Mutating a nanobody against a helix-turn-helix protein

A tyrosine, with leucines and a phenylalanine for neighbors, is the landmark of this site. It sits on a helix of the target, a helix-turn-helix protein from Algoriphagus faecimaris, and the sequence shown may be just one domain of it. The binder is a nanobody of 124 residues. All structures here are predicted, and every outcome comes from comparing those models, with nothing measured.

Target: MGDFKKTDMENSLQTQYRNLFQDMTEEDSIEIKASVLALQFLGLVDEKMKETGMKKKELADQIGTSVSYLTQLFRGDQKPSWEVLAKMSIVLGLEFRVTLGQ

Starting nanobody: QVKLEESGGGSVQTGGSLRLTCAASGRSLRNYVVGWFRQAPGKEREFVSGILVVIGKTGYADSVKGRFTISRDNAKNTVDLQMNSLKPEDTAIYYCAAALLTDYYLLPEDLVYWGQGTQVTVSS

A model of the two together, with the target as the first chain:
Amino acid sequence: MGDFKKTDMENSLQTQYRNLFQDMTEEDSIEIKASVLALQFLGLVDEKMKETGMKKKELADQIGTSVSYLTQLFRGDQKPSWEVLAKMSIVLGLEFRVTLGQ
Amino acid sequence: QVKLEESGGGSVQTGGSLRLTCAASGRSLRNYVVGWFRQAPGKEREFVSGILVVIGKTGYADSVKGRFTISRDNAKNTVDLQMNSLKPEDTAIYYCAAALLTDYYLLPEDLVYWGQGTQVTVSS
């Protein structure tokens, strides 16, 4: 079986991705960028939890919130405040580092 | 990581309707661009419809415009494809795919996730 071209499917998805972003309002663009930022931070938190074996319930308890709220955060339904990210950083021993992407 | 599962496939007569559901676990689809693709025997896999879930912006292939509607349900963490006025040419395996919402110009390969597919068969 020739792998039906992961590259061809990715190219098609990239093209439709670009088409979906055409004619965006400023408000839409801001929402998208905020969602990407939240995902980047929470992705690092999730990786650290897996690395250390910390479960969602344990993290919720230690930062003083509910499992339901953490579930909403990791699902992308809510965005974390800077204070929440700081609490997660302290509890997990995680240091965020920010660089400009290209 | 997000895990995708398609459902709702089956057999239907020409002119009929089916509703496909792409259900996600692990991550909210809100952070993804979600697409439906299809592949008929002996043909290339082709784009059917896509949605930028965070804002609900949709797109469609010309061959399905006006007949298919993609939608999201954030509470259920699903993306559906309502397929109306089905034709034999719509017969295919339908795949749900999700690409992580990133900068507009690059989609890293390891951030594209696929379901296993669901068969849609449209008979005369």

Numbering runs sequentially along each chain and follows no antibody scheme. In the starting model, that tyrosine, target Y17, meets the binder's V33 and T102. The binder's CDR2 lies on target L20, F21 and I32, CDR1 reaches the loop around target R75, and the framework rests on target M9, L13 and Q16. Each candidate is compared with the parent sequence, meaning the best design so far, and mutations always refer to the binder.

1. Y105->L leaves the calculation essentially indifferent. The CDR3 tyrosine only grazes target Q14 and R18, whereas leucine settles against target R18 and F21. Elsewhere, binder R27 loses its salt bridge to target D46, and binder L100 leaves target L39. The gains and losses may simply cancel, and the parent sequence stays.

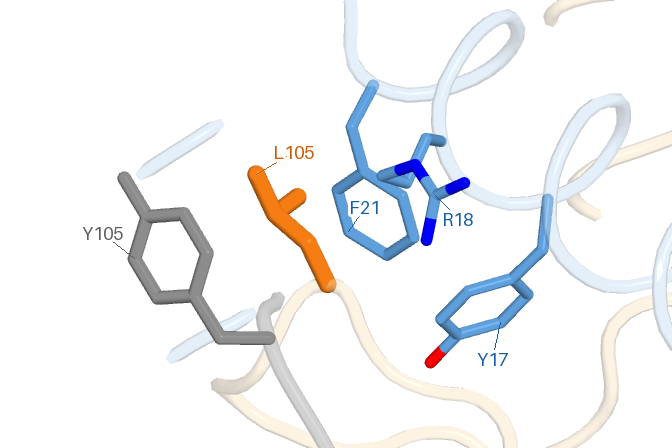
Y105->L beside target Y17, R18 and F21, with the old side chain gray, the new one orange and target residues blue. Each close-up shows one of several predicted models, with close polar atoms joined by dashes; some don't hold up in repeat predictions, and the text doesn't count them.

2. V33->R is disfavored by the calculation. The CDR1 valine rests on the ring of target Y17, and with arginine there is no reliable placement of the binder to inspect. A long, charged side chain is probably a poor substitute at this nonpolar contact.

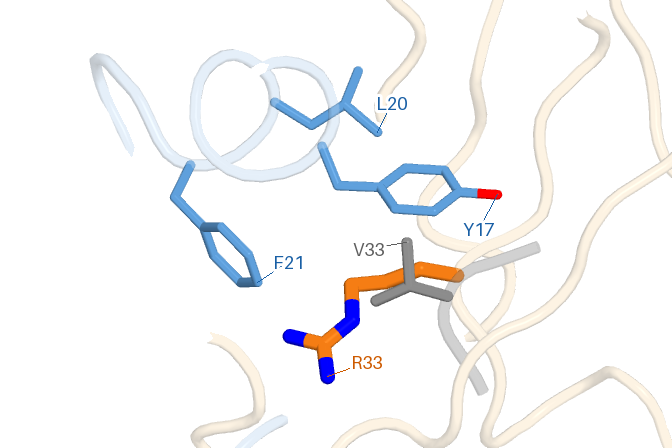
V33->R with target Y17, L20 and F21.

3. K57->Y is also disfavored. In CDR2, the lysine lies along target L20 and M24 and hydrogen bonds to the backbone of target Q22. The tyrosine candidate yields no dependable pose. I infer that a rigid ring cannot reproduce the pairing of a flexible hydrocarbon stem with a hydrogen-bonding tip.

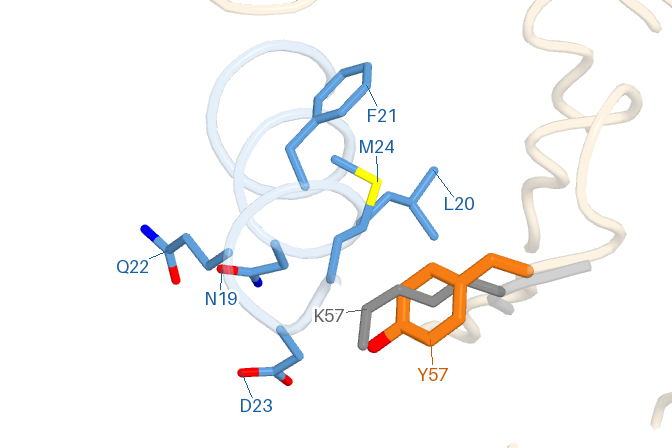
K57->Y with target residues N19 through M24.

4. L52->M + L101->K + Y105->L is strongly disfavored, and the complex can no longer be modelled with confidence. In the parent sequence, L52 of CDR2 covers target L20 and F21, while L101 of CDR3 covers target I32 and V36. Y105->L was neutral alone, which directs suspicion to the other two. Lysine on a hydrophobic patch is the likelier problem chemically, but this candidate cannot separate them.

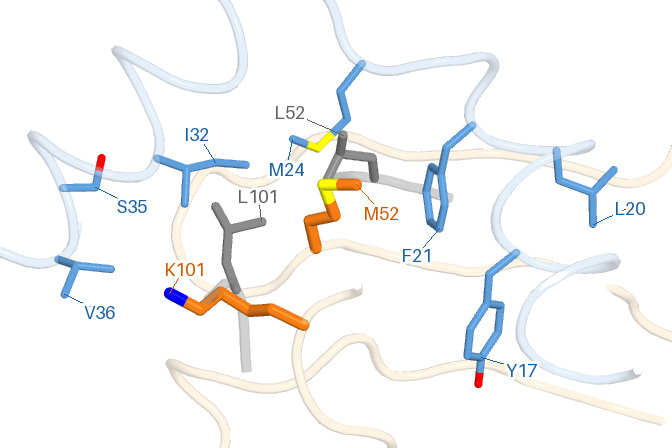
L52->M and L101->K with target residues including L20, F21, I32 and V36.

5. With L52->S alone, the calculation prefers the parent sequence. Serine is small and polar, so it would be expected to leave target L20 and F21 without the cover that leucine provides. That remains an inference, since the candidate's pose is too uncertain to read.

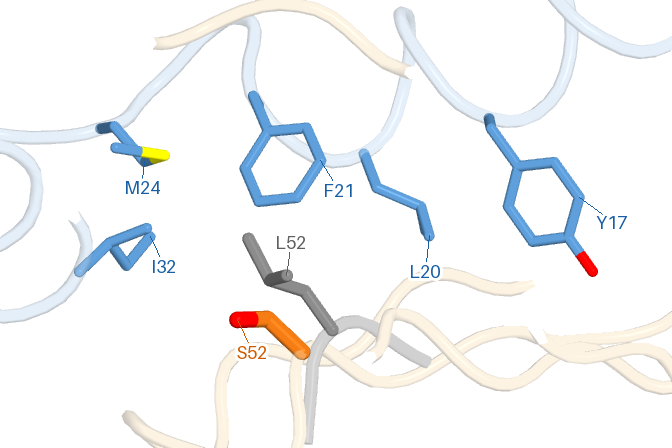
L52->S with target Y17, L20, F21, M24 and I32.

6. Y104->I is neither favored nor disfavored. The CDR3 tyrosine leans on target F21, while isoleucine only brushes target F21, I32 and K33. In this arrangement the aromatic ring seems dispensable, but its replacement finds no firm seat either. The mutation is not kept.

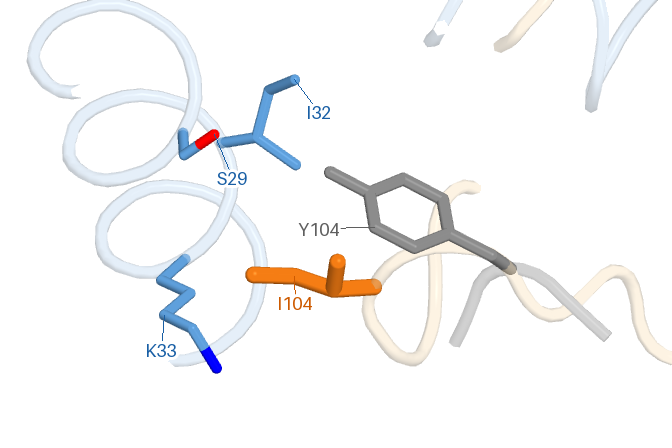
Y104->I near target S29, I32 and K33, with the old binder laid onto the new pose.

7. The calculation disfavors R30->T. This CDR1 arginine forms a salt bridge with target E31 and lies against target G76. Threonine has neither the charge nor the reach to do the same, which may be why no trustworthy pose emerges.

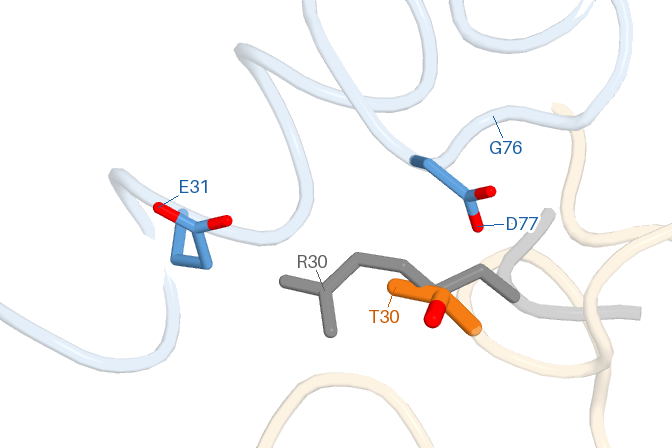
R30->T with target E31, G76 and D77.

8. D110->P is favored by the calculation and enters the parent sequence. The CDR3 aspartate has no consistent partner on the target, whereas proline rests against target Q14, and the binder shifts its pose. Binder F37 now reaches target Y17, binder T102 meets target V36, and binder N31 hydrogen bonds to the backbone of target F74. In exchange, binder R30 loses its salt bridge to target E31, binder V54 leaves the same glutamate, and binder L107 leaves target L13. Proline restricts the backbone and here removes a charge, so the benefit may come as much from reshaping the loop as from the new contact.

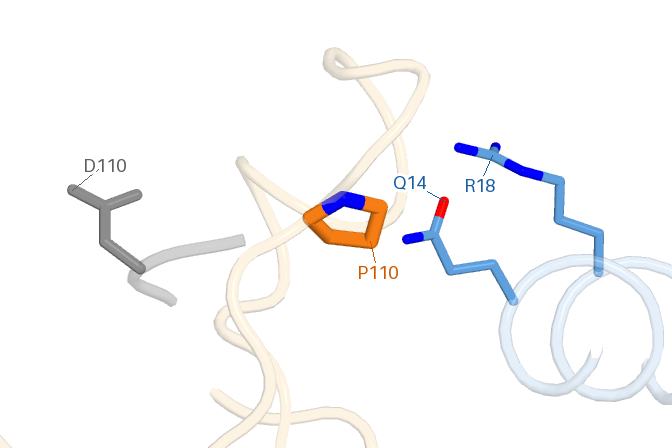
D110->P with target Q14 and R18, the old binder laid onto the new pose.

9. Y104->I, now made alongside P110, is favored and carried forward. In the shifted pose, the tyrosine lies on target Y17 and R18 and hydrogen bonds to their backbone. Isoleucine instead contacts target Y17 and F21, and its own main chain bonds to target R18. Binder L101 also gains target F21, and binder W114 gains target M9. The same mutation made no difference in candidate 6, so its value apparently depends on where the loop sits. A mutation that is neutral in one pose can be worth revisiting in another.

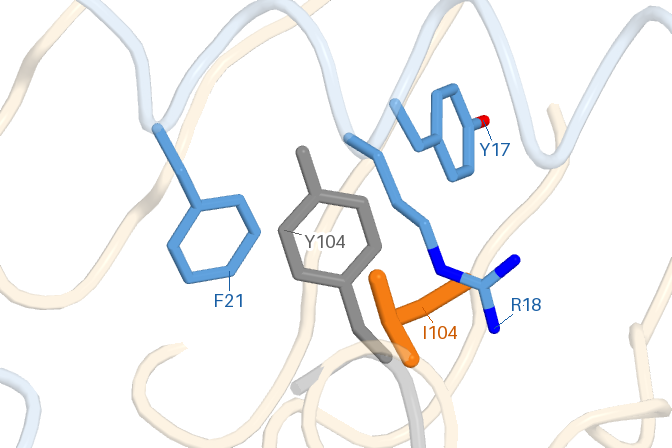
Y104->I with target Y17, R18 and F21.

10. For L52->I + Y105->L + L107->S the calculation is favorable, and all three join the parent sequence. Isoleucine at 52 keeps the cover over target L20 and F21. By now binder Y105 spans target F21, I32 and V36 and hydrogen bonds to target K33; leucine retains only F21 of these and adds a main-chain bond to target R18. At 107 in CDR3, the main-chain bond moves from target R18 to Q14.

CDR1 adjusts too. Binder R27 bonds to the backbone of target F74 and no longer sits near the like charge of target K50, S28 bonds to target D77, and V33 reaches target F21, although S28 and R30 each give up a bond to the target's loop backbone. Smaller side chains may let CDR3 lie better along the helix, but no single mutation can take the credit.

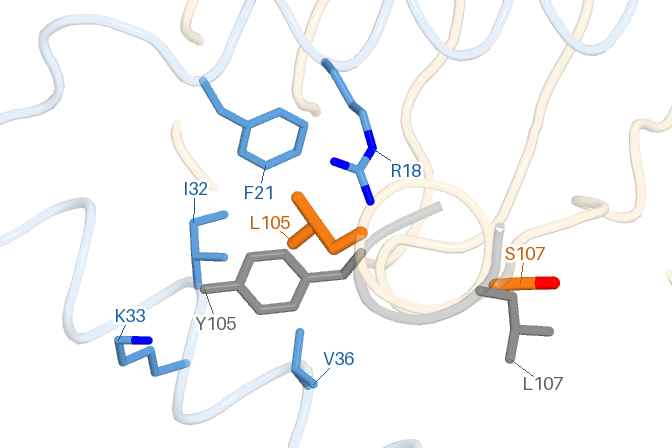
Y105->L and L107->S with target R18, F21, I32, K33 and V36.

11. G35->A is disfavored. The glycine, at the end of CDR1, offers its backbone for a hydrogen bond to target Y17. Alanine touches the tyrosine but loses that bond, and the binder's framework residues F37 and F47 both lose contact with Y17. Even a methyl group seems enough to crowd the space this target ring occupies.

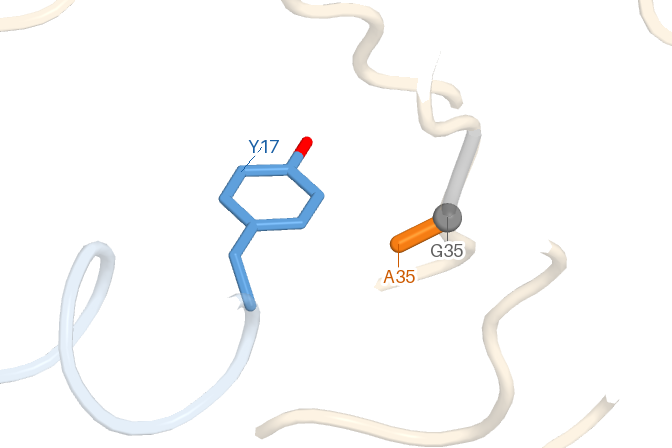
G35->A with target Y17.

12. The calculation comes down heavily against V33->K. Valine at this stage contacts both target Y17 and F21; lysine keeps only Y17, and the pose shifts. Binder K57 loses its bonds to the backbone of target L20 and Q22, and binder A97 loses its main-chain bond to target Y17. Together with the arginine result, this suggests that a long, positive side chain does not suit these aromatic neighbors.

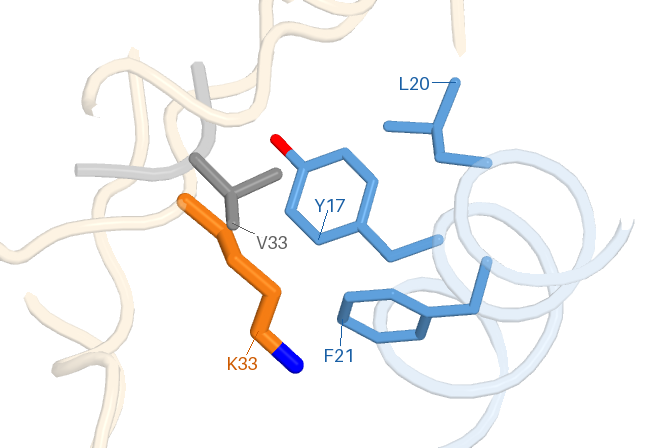
V33->K with target Y17, L20 and F21.

13. I104->D is strongly disfavored. Isoleucine lies against target Q14, Y17 and R18, with main-chain bonds to Q14 and R18. Aspartate holds no lasting contact, despite the arginine on offer. The binder moves, and its G35, F37 and F47 all lose target Y17, while gaining a few contacts elsewhere. A carboxylate is costly to remove from water, and it probably cannot take a seat that suits a hydrocarbon.

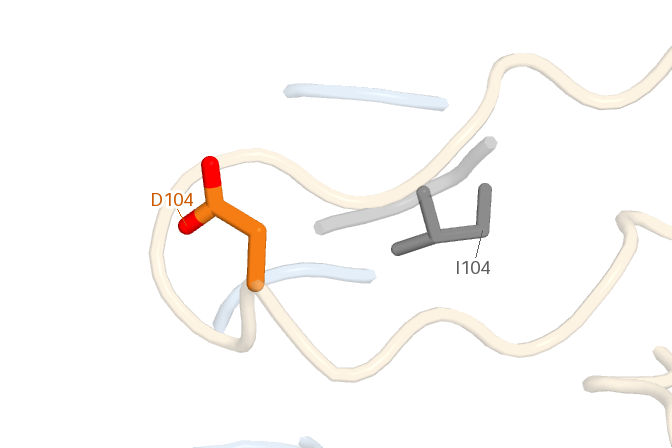
I104->D with the old binder laid onto the new pose, where no target residue is close enough to be drawn.

14. I55->V makes no appreciable difference to the calculation, so isoleucine stays. Both side chains reach from CDR2 to target D28, E31 and I32. Binder I52 picks up target I32 as binder L101 releases it, and binder D103 loses its main-chain bond to target Q14. The extra carbon of isoleucine appears to matter little.

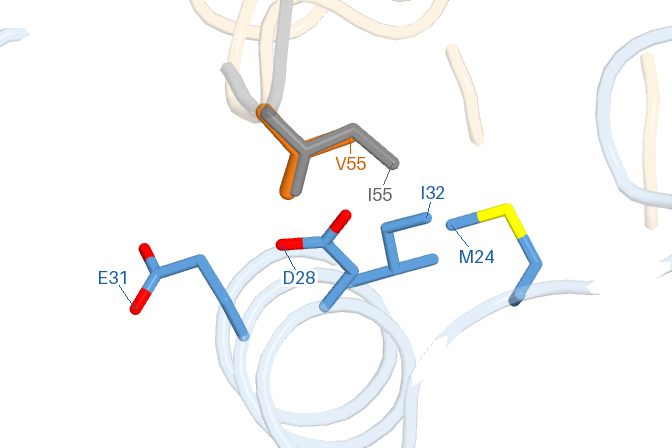
I55->V with target M24, D28, E31 and I32.

15. A99->V comes out about level with the parent sequence and is not retained. The CDR3 alanine has no regular target contact, while valine reaches target Y17. Binder I104 gains target F21 and binder S107 bonds to target R18, but the binder's D103, I104 and L105 each lose a main-chain bond to target Q14 or R18. The added packing may be paid for by disturbing the loop.

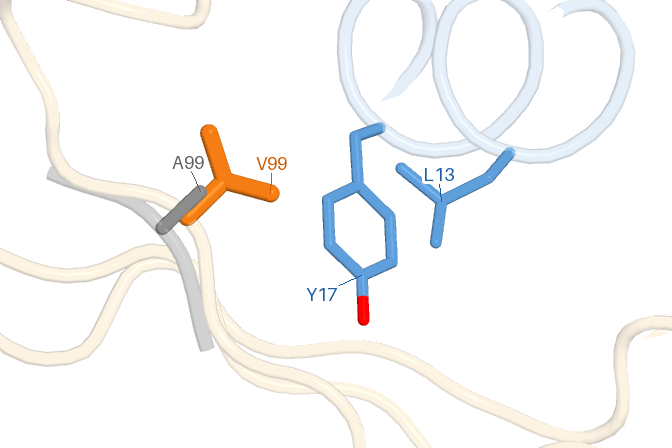
A99->V with target L13 and Y17.

16. R30->K + I55->M + I104->E is disfavored by a wide margin and gives no credible pose. In the parent sequence, R30 again pairs with target E31, I55 lies on target D28, E31 and I32, and I104 sits against the helix around target Y17. Lysine preserves the charge and methionine the nonpolar character. Glutamate echoes the aspartate of candidate 13 and is the natural suspect, though the three effects are not separated.

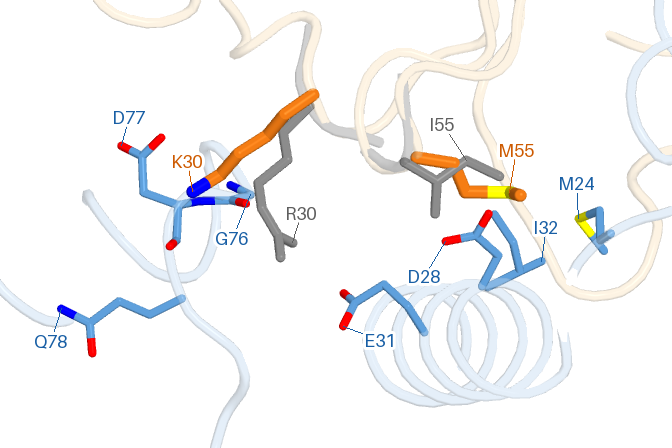
I55->M and R30->K near target D28, E31, I32 and G76, with the candidate laid onto the earlier design's pose.

17. A97->Y is disfavored by the calculation. At the base of CDR3, the alanine's backbone hydrogen bonds to target Y17. The new tyrosine contacts target L13 instead, and binder G35, F37 and F47 all lose Y17, with F37 gaining target S12. As with G35->A, added bulk seems to displace the target's tyrosine from its niche.

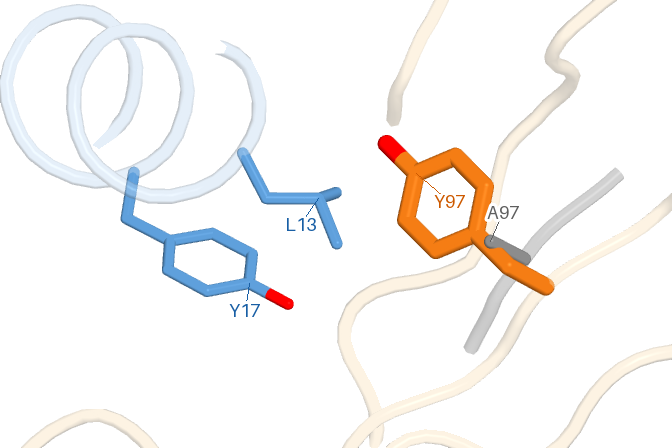
A97->Y with target L13 and Y17.

18. I55->V + T102->A + L105->I is sharply disfavored. Valine keeps the same target partners as before. In CDR3, alanine at 102 holds target V36 but loses L39, and isoleucine at 105 holds target F21 but loses the main-chain bond to R18. Binder R27, S28 and F47 also lose contacts with target F74, D77 and Y17 respectively, against some gains elsewhere. Because I55->V was neutral on this same parent sequence, the cost probably lies in one or both CDR3 mutations, or in the combination.

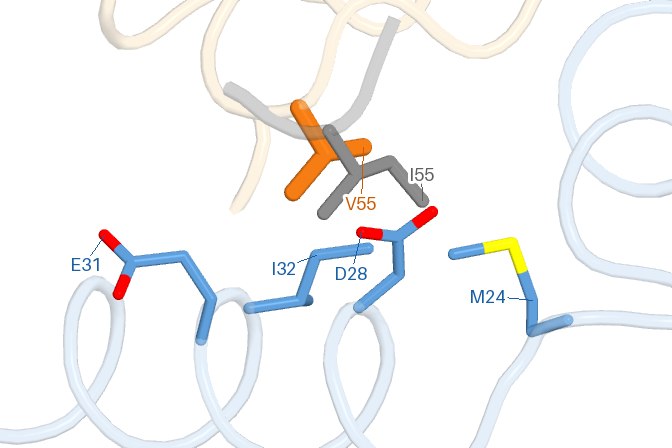
I55->V with target M24, D28, E31 and I32.

The best design overall is candidate 10, which carries L52->I + Y104->I + Y105->L + L107->S + D110->P. The calculation favors it greatly over the starting nanobody, and its interface is predicted with confidence.

Final nanobody: QVKLEESGGGSVQTGGSLRLTCAASGRSLRNYVVGWFRQAPGKEREFVSGIIVVIGKTGYADSVKGRFTISRDNAKNTVDLQMNSLKPEDTAIYYCAAALLTDILLSPEPLVYWGQGTQVTVSS

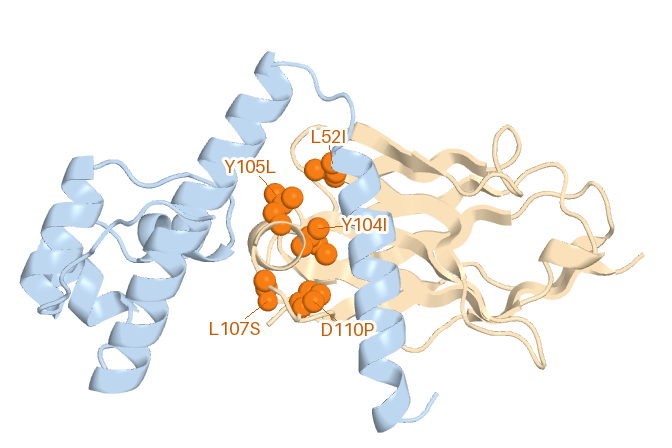
The whole final complex, with the target pale blue, the binder pale orange and the side chains that differ from the start as orange spheres.

What the predictions favor against this target is, above all, a close-fitting niche for target Y17. The binder's V33, F37, F47 and I104 line it, while G35 and A97 stay small and offer backbone hydrogen bonds. The adjoining hydrophobic surface of target L20, F21 and I32 is best met by aliphatic side chains at binder positions 52, 55, 101 and 105, with T102 covering target V36 and L39.

The models also favor a CDR3 with proline at 110 and main-chain bonds from the binder's 103 to 107 stretch to target Q14 and R18. At the rim, they favor keeping binder R30, which can pair with target E31, and K57, which reaches the backbone of target L20 and Q22. They argue against positive charge at binder position 33, acidic residues at 104, a small polar residue at 52, and added bulk at 35 or 97.